User: A phenylalanine on one helix of my target, an archaeal DUF47 family protein, meets several side chains of a nanobody's CDR2. What makes a better binder here?

Target: MSKAIYWQYNEFIQSRKEKLVKMLISEIIFLKTNIQKVRNQTEIQELKIALDKLEFLLTKLEKVSSDIPETDFDKIIMLIYGIFKVIAEKLEV

Starting nanobody: EVQLVESGGGLVQAGESLRLSCAASGSTISDYRAGWYRQPPGKQREGVAAIMPFGITRYAESVKGRFAISKANAKNTVYLQMNSLRPEDTAVYYCKVTEGTRDYWGQGTQVTVSS

In silico complex, binder last:
Amino acid sequence: MSKAIYWQYNEFIQSRKEKLVKMLISEIIFLKTNIQKVRNQTEIQELKIALDKLEFLLTKLEKVSSDIPETDFDKIIMLIYGIFKVIAEKLEV
Amino acid sequence: EVQLVESGGGLVQAGESLRLSCAASGSTISDYRAGWYRQPPGKQREGVAAIMPFGITRYAESVKGRFAISKANAKNTVYLQMNSLRPEDTAVYYCKVTEGTRDYWGQGTQVTVSS
């Protein structure tokens, strides 16, 4: 396998990671800004848990080298989707 | 740098429909939160609808069931379909896209609904 093919593969993996990081940062900022608009104490607690999970995932993604297996990306995407659904159910637009 | 251009506003009668468009340039919007906000005359800007990654949508209670947010990734465009318009929907409508830590806003498009 040529060095050019390995380089293209690494750039493809890095691009997916960068997109996930940007998504997480954007949603973390949104949640921090908007959580104070929520009145229900149970919903506030659920959103704080979601925020902690997003921050943990962000830290994990930032520390991982460029050799993340594709199946680990799929698992991370599924976790992020679940967290985003919780946020959407609890926060106003 | 992302630039957003809204279009599709205008003057309509109550009960009619309009479709707003927000064309983005400078970045692919498919992966980011996008939304529509409106500022009624003499009032603060308020959220109307949002579309999040993975196609998750949210609506203000006042527009739920009447408005639909969507996006066309091939055209890098976010839409707001507004049905059963009411005079209280009169506002300047703004598109917003969040990319990482940056918020980008359009210049707004006027929607006026007469009775």

Model: That is target F84, numbering each chain sequentially rather than by an antibody scheme. CDR1 and CDR3 face another helical stretch, target K19 to F30. Every structure and binding effect here is a prediction, not a measurement.

User: The first mutant is Y32→N + F54→G + G100→L. Binder F54 rests on target I77, Y81 and F84, while Y32 grazes K22 and G100 skims K22, I25, S26 and I29.

Model: The modelled interface deteriorates sharply, and no reliable pose emerges. Stripping the ring from a hydrophobic patch is a plausible cause, though the substitutions aren't separated.

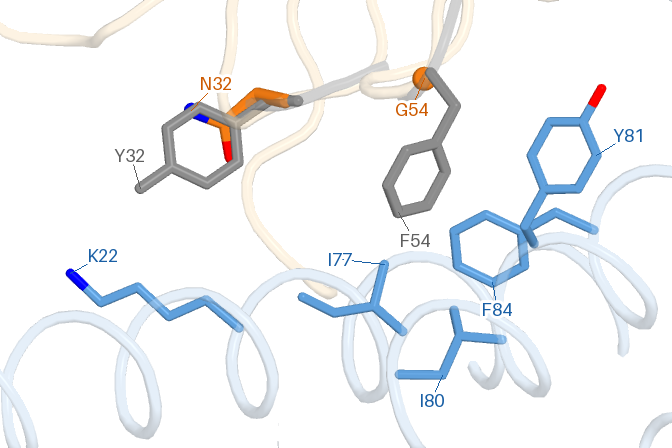
F54→G and Y32→N overlaid on the parent's pose near target K22, I77, Y81 and F84, with old side chains gray, new ones orange and target residues blue. These views use one predicted model apiece and draw its polar contacts as dashes; the text follows the consensus of the predictions, so the two can differ.

User: What about F54→E + R58→I? Binder R58 lies against target A88 and hydrogen-bonds to the backbone of A88 and L91.

Model: This is predicted to impair binding severely, leaving the placement uncertain. Glutamate would bring charge into a greasy patch, and isoleucine's side chain cannot donate hydrogen bonds. Either could matter.

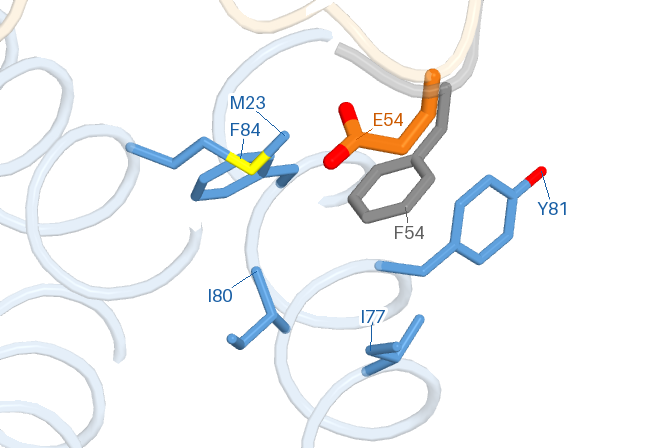
F54→E overlaid on the parent's pose near target I77, Y81 and F84.

User: And I56→V? The isoleucine touches target Y81, F84 and K85.

Model: It greatly outperforms the parent in silico and takes its place. Valine keeps the same partners. Binder F54 leaves target Y81, Y32 reaches S26, and Y37 and A50 meet V93. The smaller side chain may let the nanobody settle differently.

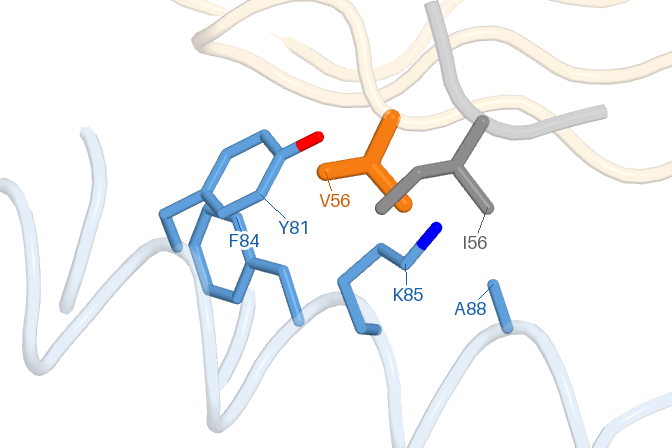
I56→V beside target Y81, F84 and K85.

User: Next is D31→S + R33→Y. In this parent, D31 brushes target K19 and M23, while R33 lies on F30 and forms a salt bridge with E27.

Model: The mutant underperforms badly in silico, with no dependable pose. Tyrosine cannot replace the charge pairing with E27, which may explain it, although serine could contribute.

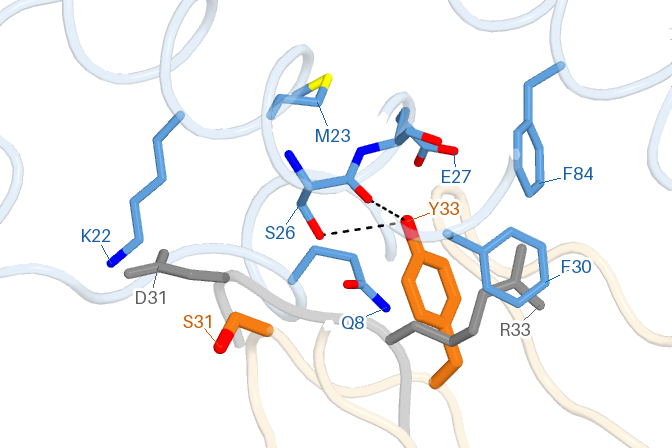
R33→Y and D31→S near target M23, E27 and F30.

User: How does F54→H fare alone? The phenylalanine now nestles among target L20, M23, I77, I80 and F84.

Model: Predicted binding is greatly impaired, and the complex has no convincing arrangement. Histidine is aromatic but smaller and more polar, so this pocket probably needs a hydrophobic ring, consistent with the glycine and glutamate mutants.

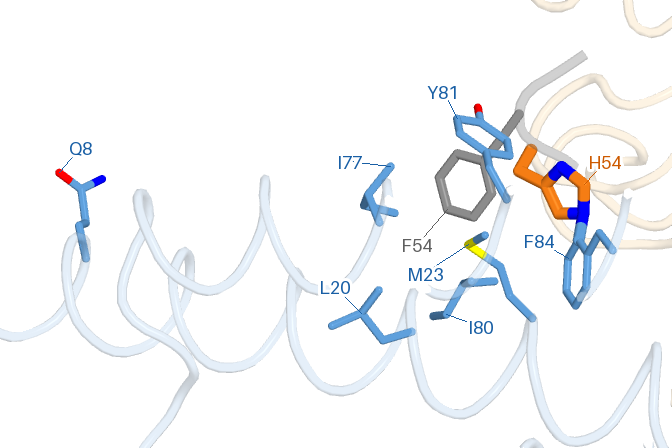
F54→H amid target L20, M23, I77, I80 and F84.

User: Consider A50→M + P53→I. Binder A50 contacts target V93, and P53 contacts M23, E27 and F84.

Model: The modelled interface deteriorates. Methionine adds target F30, while isoleucine adds L24 and a backbone hydrogen bond to E27. However, binder Y32 loses S26 and Y37 loses V93, suggesting that the added bulk shifts the fit.

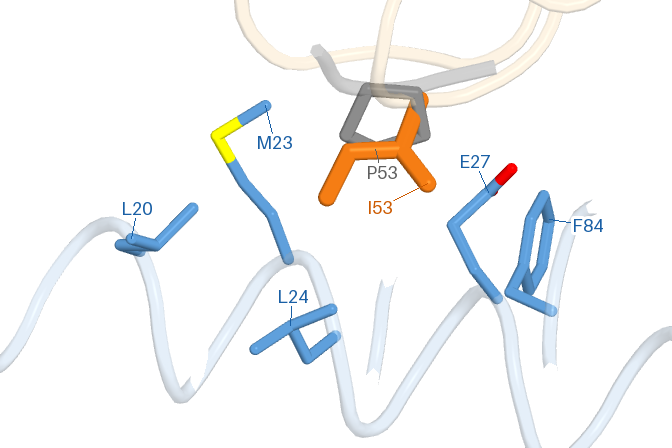
P53→I beside target M23, L24, E27 and F84.

User: What of S30→I + P53→Y? Besides that proline, it replaces a serine that hardly reaches target M23.

Model: It falls far short of the parent in silico and finds no trustworthy pose. Proline may suit the space between the helices better than larger residues, but neither mutant changes it alone.

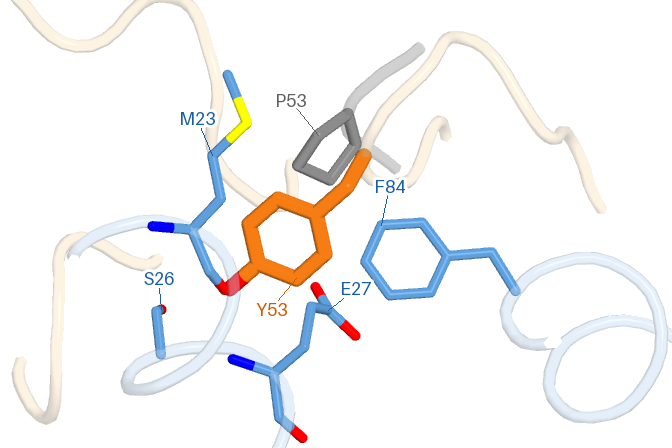
P53→Y overlaid on the parent's pose near target M23, E27 and F84.

User: And E99→D, where the glutamate only grazes target S26?

Model: The modelled interface deteriorates markedly. D99 makes a backbone hydrogen bond to S26, and binder S30 bonds to K19, while A50 loses V93 and P53 loses E27. These shifts don't readily explain so large a drop.

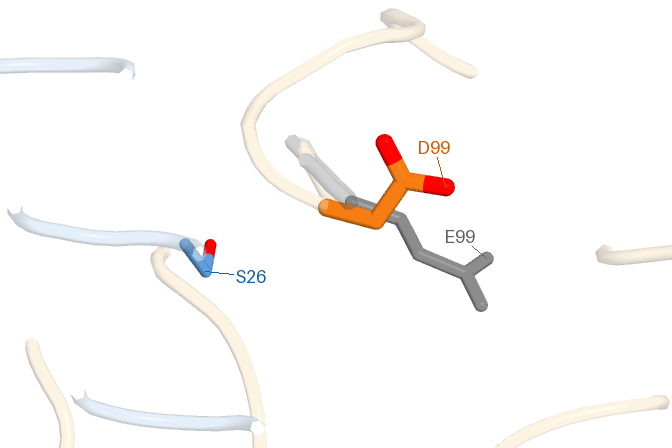
E99→D beside target S26.

User: Now G100→Y + T101→Y. The glycine has a backbone hydrogen bond to target S26, and the threonine touches I29.

Model: The pair is predicted to improve binding and joins V56 in the parent. Y100 keeps the hydrogen bond and spreads over target K22, I25, S26 and I29, while Y101 stays on I29. Broad rings probably cover this helix face better, though their shares are unknown.

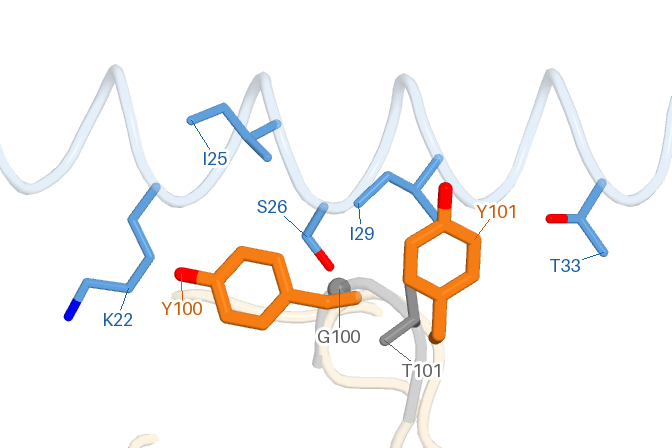
G100→Y and T101→Y against target K22, I25, S26 and I29.

User: What does R58→K do? The arginine now bonds to the backbone of target A88 and E89 and leans on A88 and V93.

Model: The modelled interface is essentially as good as before, and the parent retains arginine. Lysine preserves those interactions, although binder A50 loses V93. Either long, positive donor seems to suit these backbone carbonyls.

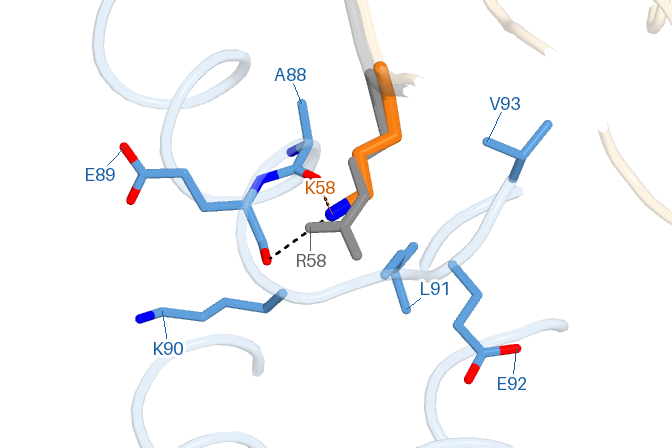
R58→K beside target A88, E89 and V93.

User: Take D31→N + Y32→R. Here D31 forms salt bridges with target K19 and K22, and Y32 touches K22 and S26.

Model: A large loss of binding is predicted. N31 trades the salt bridges for contact with target M23, and R32 has no lasting partner. Removing a negative charge and adding a positive one near lysines may be unfavorable.

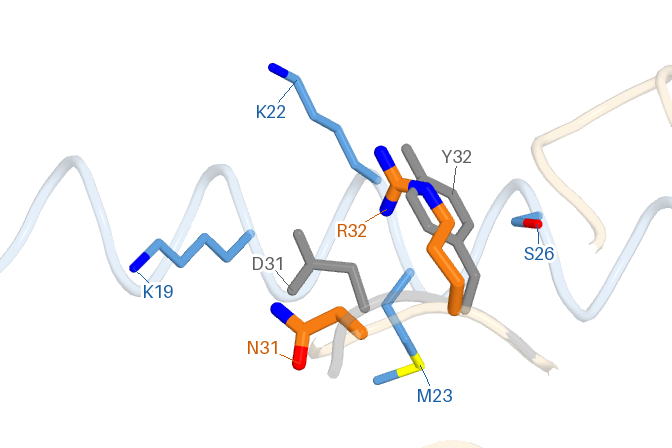
D31→N and Y32→R near target K19, K22, M23 and S26.

User: Then S30→G + D31→L + Y59→I? D31 has those same salt bridges, S30 skims target K19 and M23, and Y59 skims V93.

Model: The modelled interface improves, making this the parent. L31 lies against target K19 and M23, G30 just brushes M23, and I59 makes no consistent contact. So the salt bridges are dispensable here. Leucine may compensate by packing on methionine and lysine's hydrocarbon stem, but its effect isn't isolated.

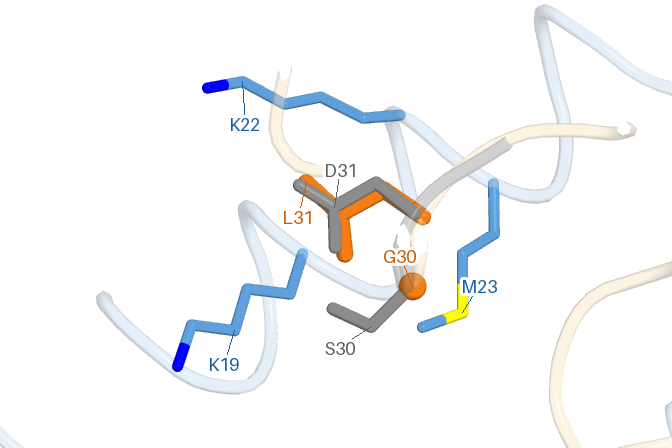
D31→L and S30→G near target K19, K22 and M23.

User: How about R33→H + A50→G + Y100→L? R33 pairs with target E27 and touches F30, A50 meets V93, and Y100 covers I25, S26 and I29.

Model: It underperforms heavily in silico. H33 keeps F30 but offers E27 a hydrogen bond in place of the salt bridge. G50 scarcely reaches V93, and L100 touches K22 and I25 but misses I29. Any of these losses might contribute.

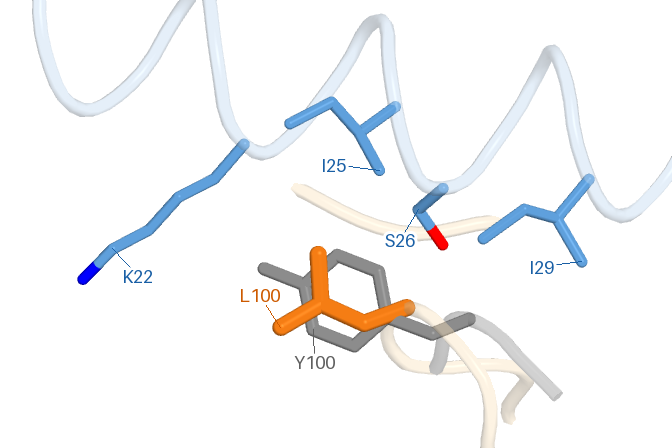
Y100→L beside target K22, I25, S26 and I29.

User: And A50→E + Y101→N, replacing residues on target V93 and I29, respectively?

Model: This is predicted to impair binding. E50 still meets V93, but N101 only grazes I29, and binder Y37 loses V93. Both substitutions put polar groups against hydrophobic side chains, probably a poor match.

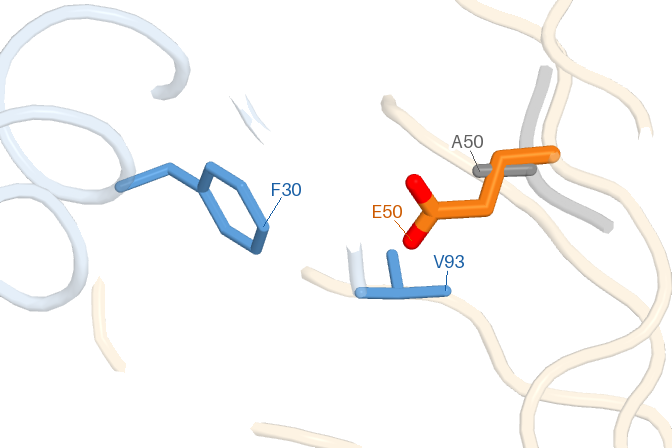
A50→E near target F30 and V93.

User: Next, R58→F + T98→K. R58 bonds to the backbone of target A88 and E89 and contacts E92 and V93. T98 has a backbone hydrogen bond to S26.

Model: The modelled interface deteriorates substantially. K98 keeps its bond and adds target F30. F58 retains E92 and V93 but forms no hydrogen bonds, and binder F54 loses F84. A missing donor at 58 would fit the isoleucine and lysine results, though K98 may share responsibility.

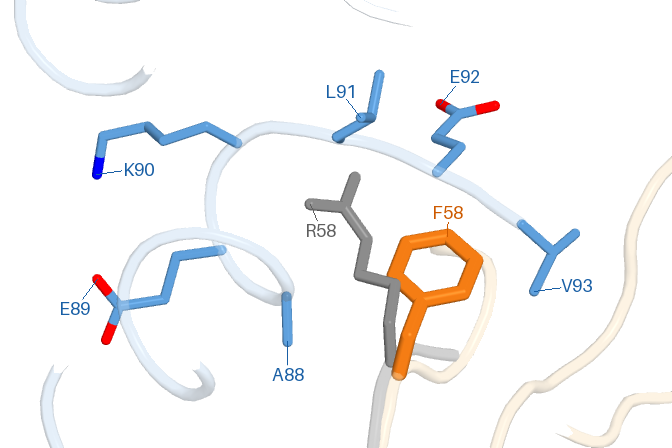
R58→F near target A88, E89, E92 and V93.

User: What about Y32→K + M52→L + Y100→E? Y32 touches target S26, M52 touches E27, F84 and I87, and Y100 covers I25, S26 and I29.

Model: The mutant underperforms in silico. K32 has no stable partner, L52 keeps only F84, and E100 reaches K22 but gives up I29 and the bond to S26. Reduced packing is a likely reason, though no single substitution can be singled out.

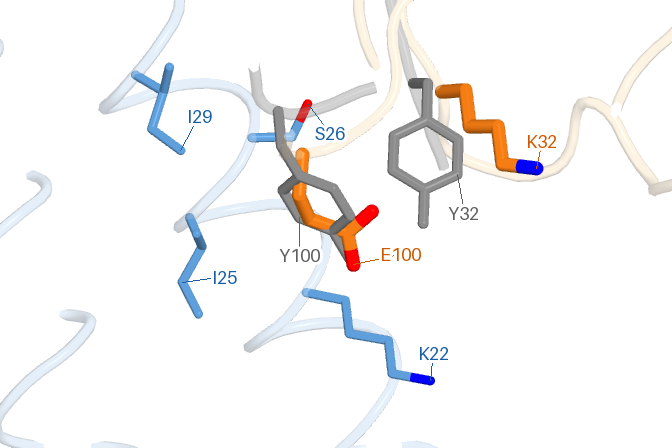
Y100→E and Y32→K near target K22, I25, S26 and I29.

User: Which design comes out best, and what does this target want?

Model: The best carries S30→G + D31→L + I56→V + Y59→I + G100→Y + T101→Y. It far outperforms the start in silico, with a confidently modelled interface.

Its sequence: EVQLVESGGGLVQAGESLRLSCAASGSTIGLYRAGWYRQPPGKQREGVAAIMPFGVTRIAESVKGRFAISKANAKNTVYLQMNSLRPEDTAVYYCKVTEYYRDYWGQGTQVTVSS

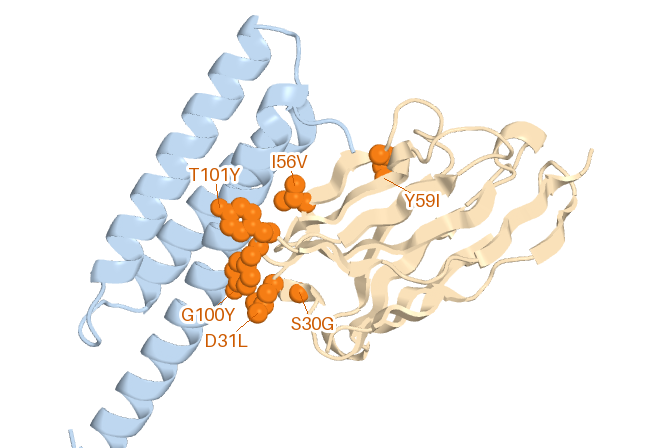
The whole final complex, with the target pale blue, the binder pale orange and side chains differing from the start as orange spheres.

The predictions favor a hydrophobic CDR2 around target F84. The clearest preferences are phenylalanine at binder 54, against M23, I77 and I80, and valine over isoleucine at 56. Position 58 appears to want arginine or lysine for the backbone of target A88 and E89. Glutamate at 99 is preferred to aspartate, for unclear reasons.

Combined substitutions more tentatively favor binder R33 for target E27, L31 against K19 and M23, Y32 on S26, and Y100 and Y101 over the surface around I29. They also support keeping M52, the compact P53, and A50 beside target V93.

The predictions argue against polarity at binder 54, extra bulk at 50 or 53, positive charge at 32, and losing the hydrogen-bond donor at 58.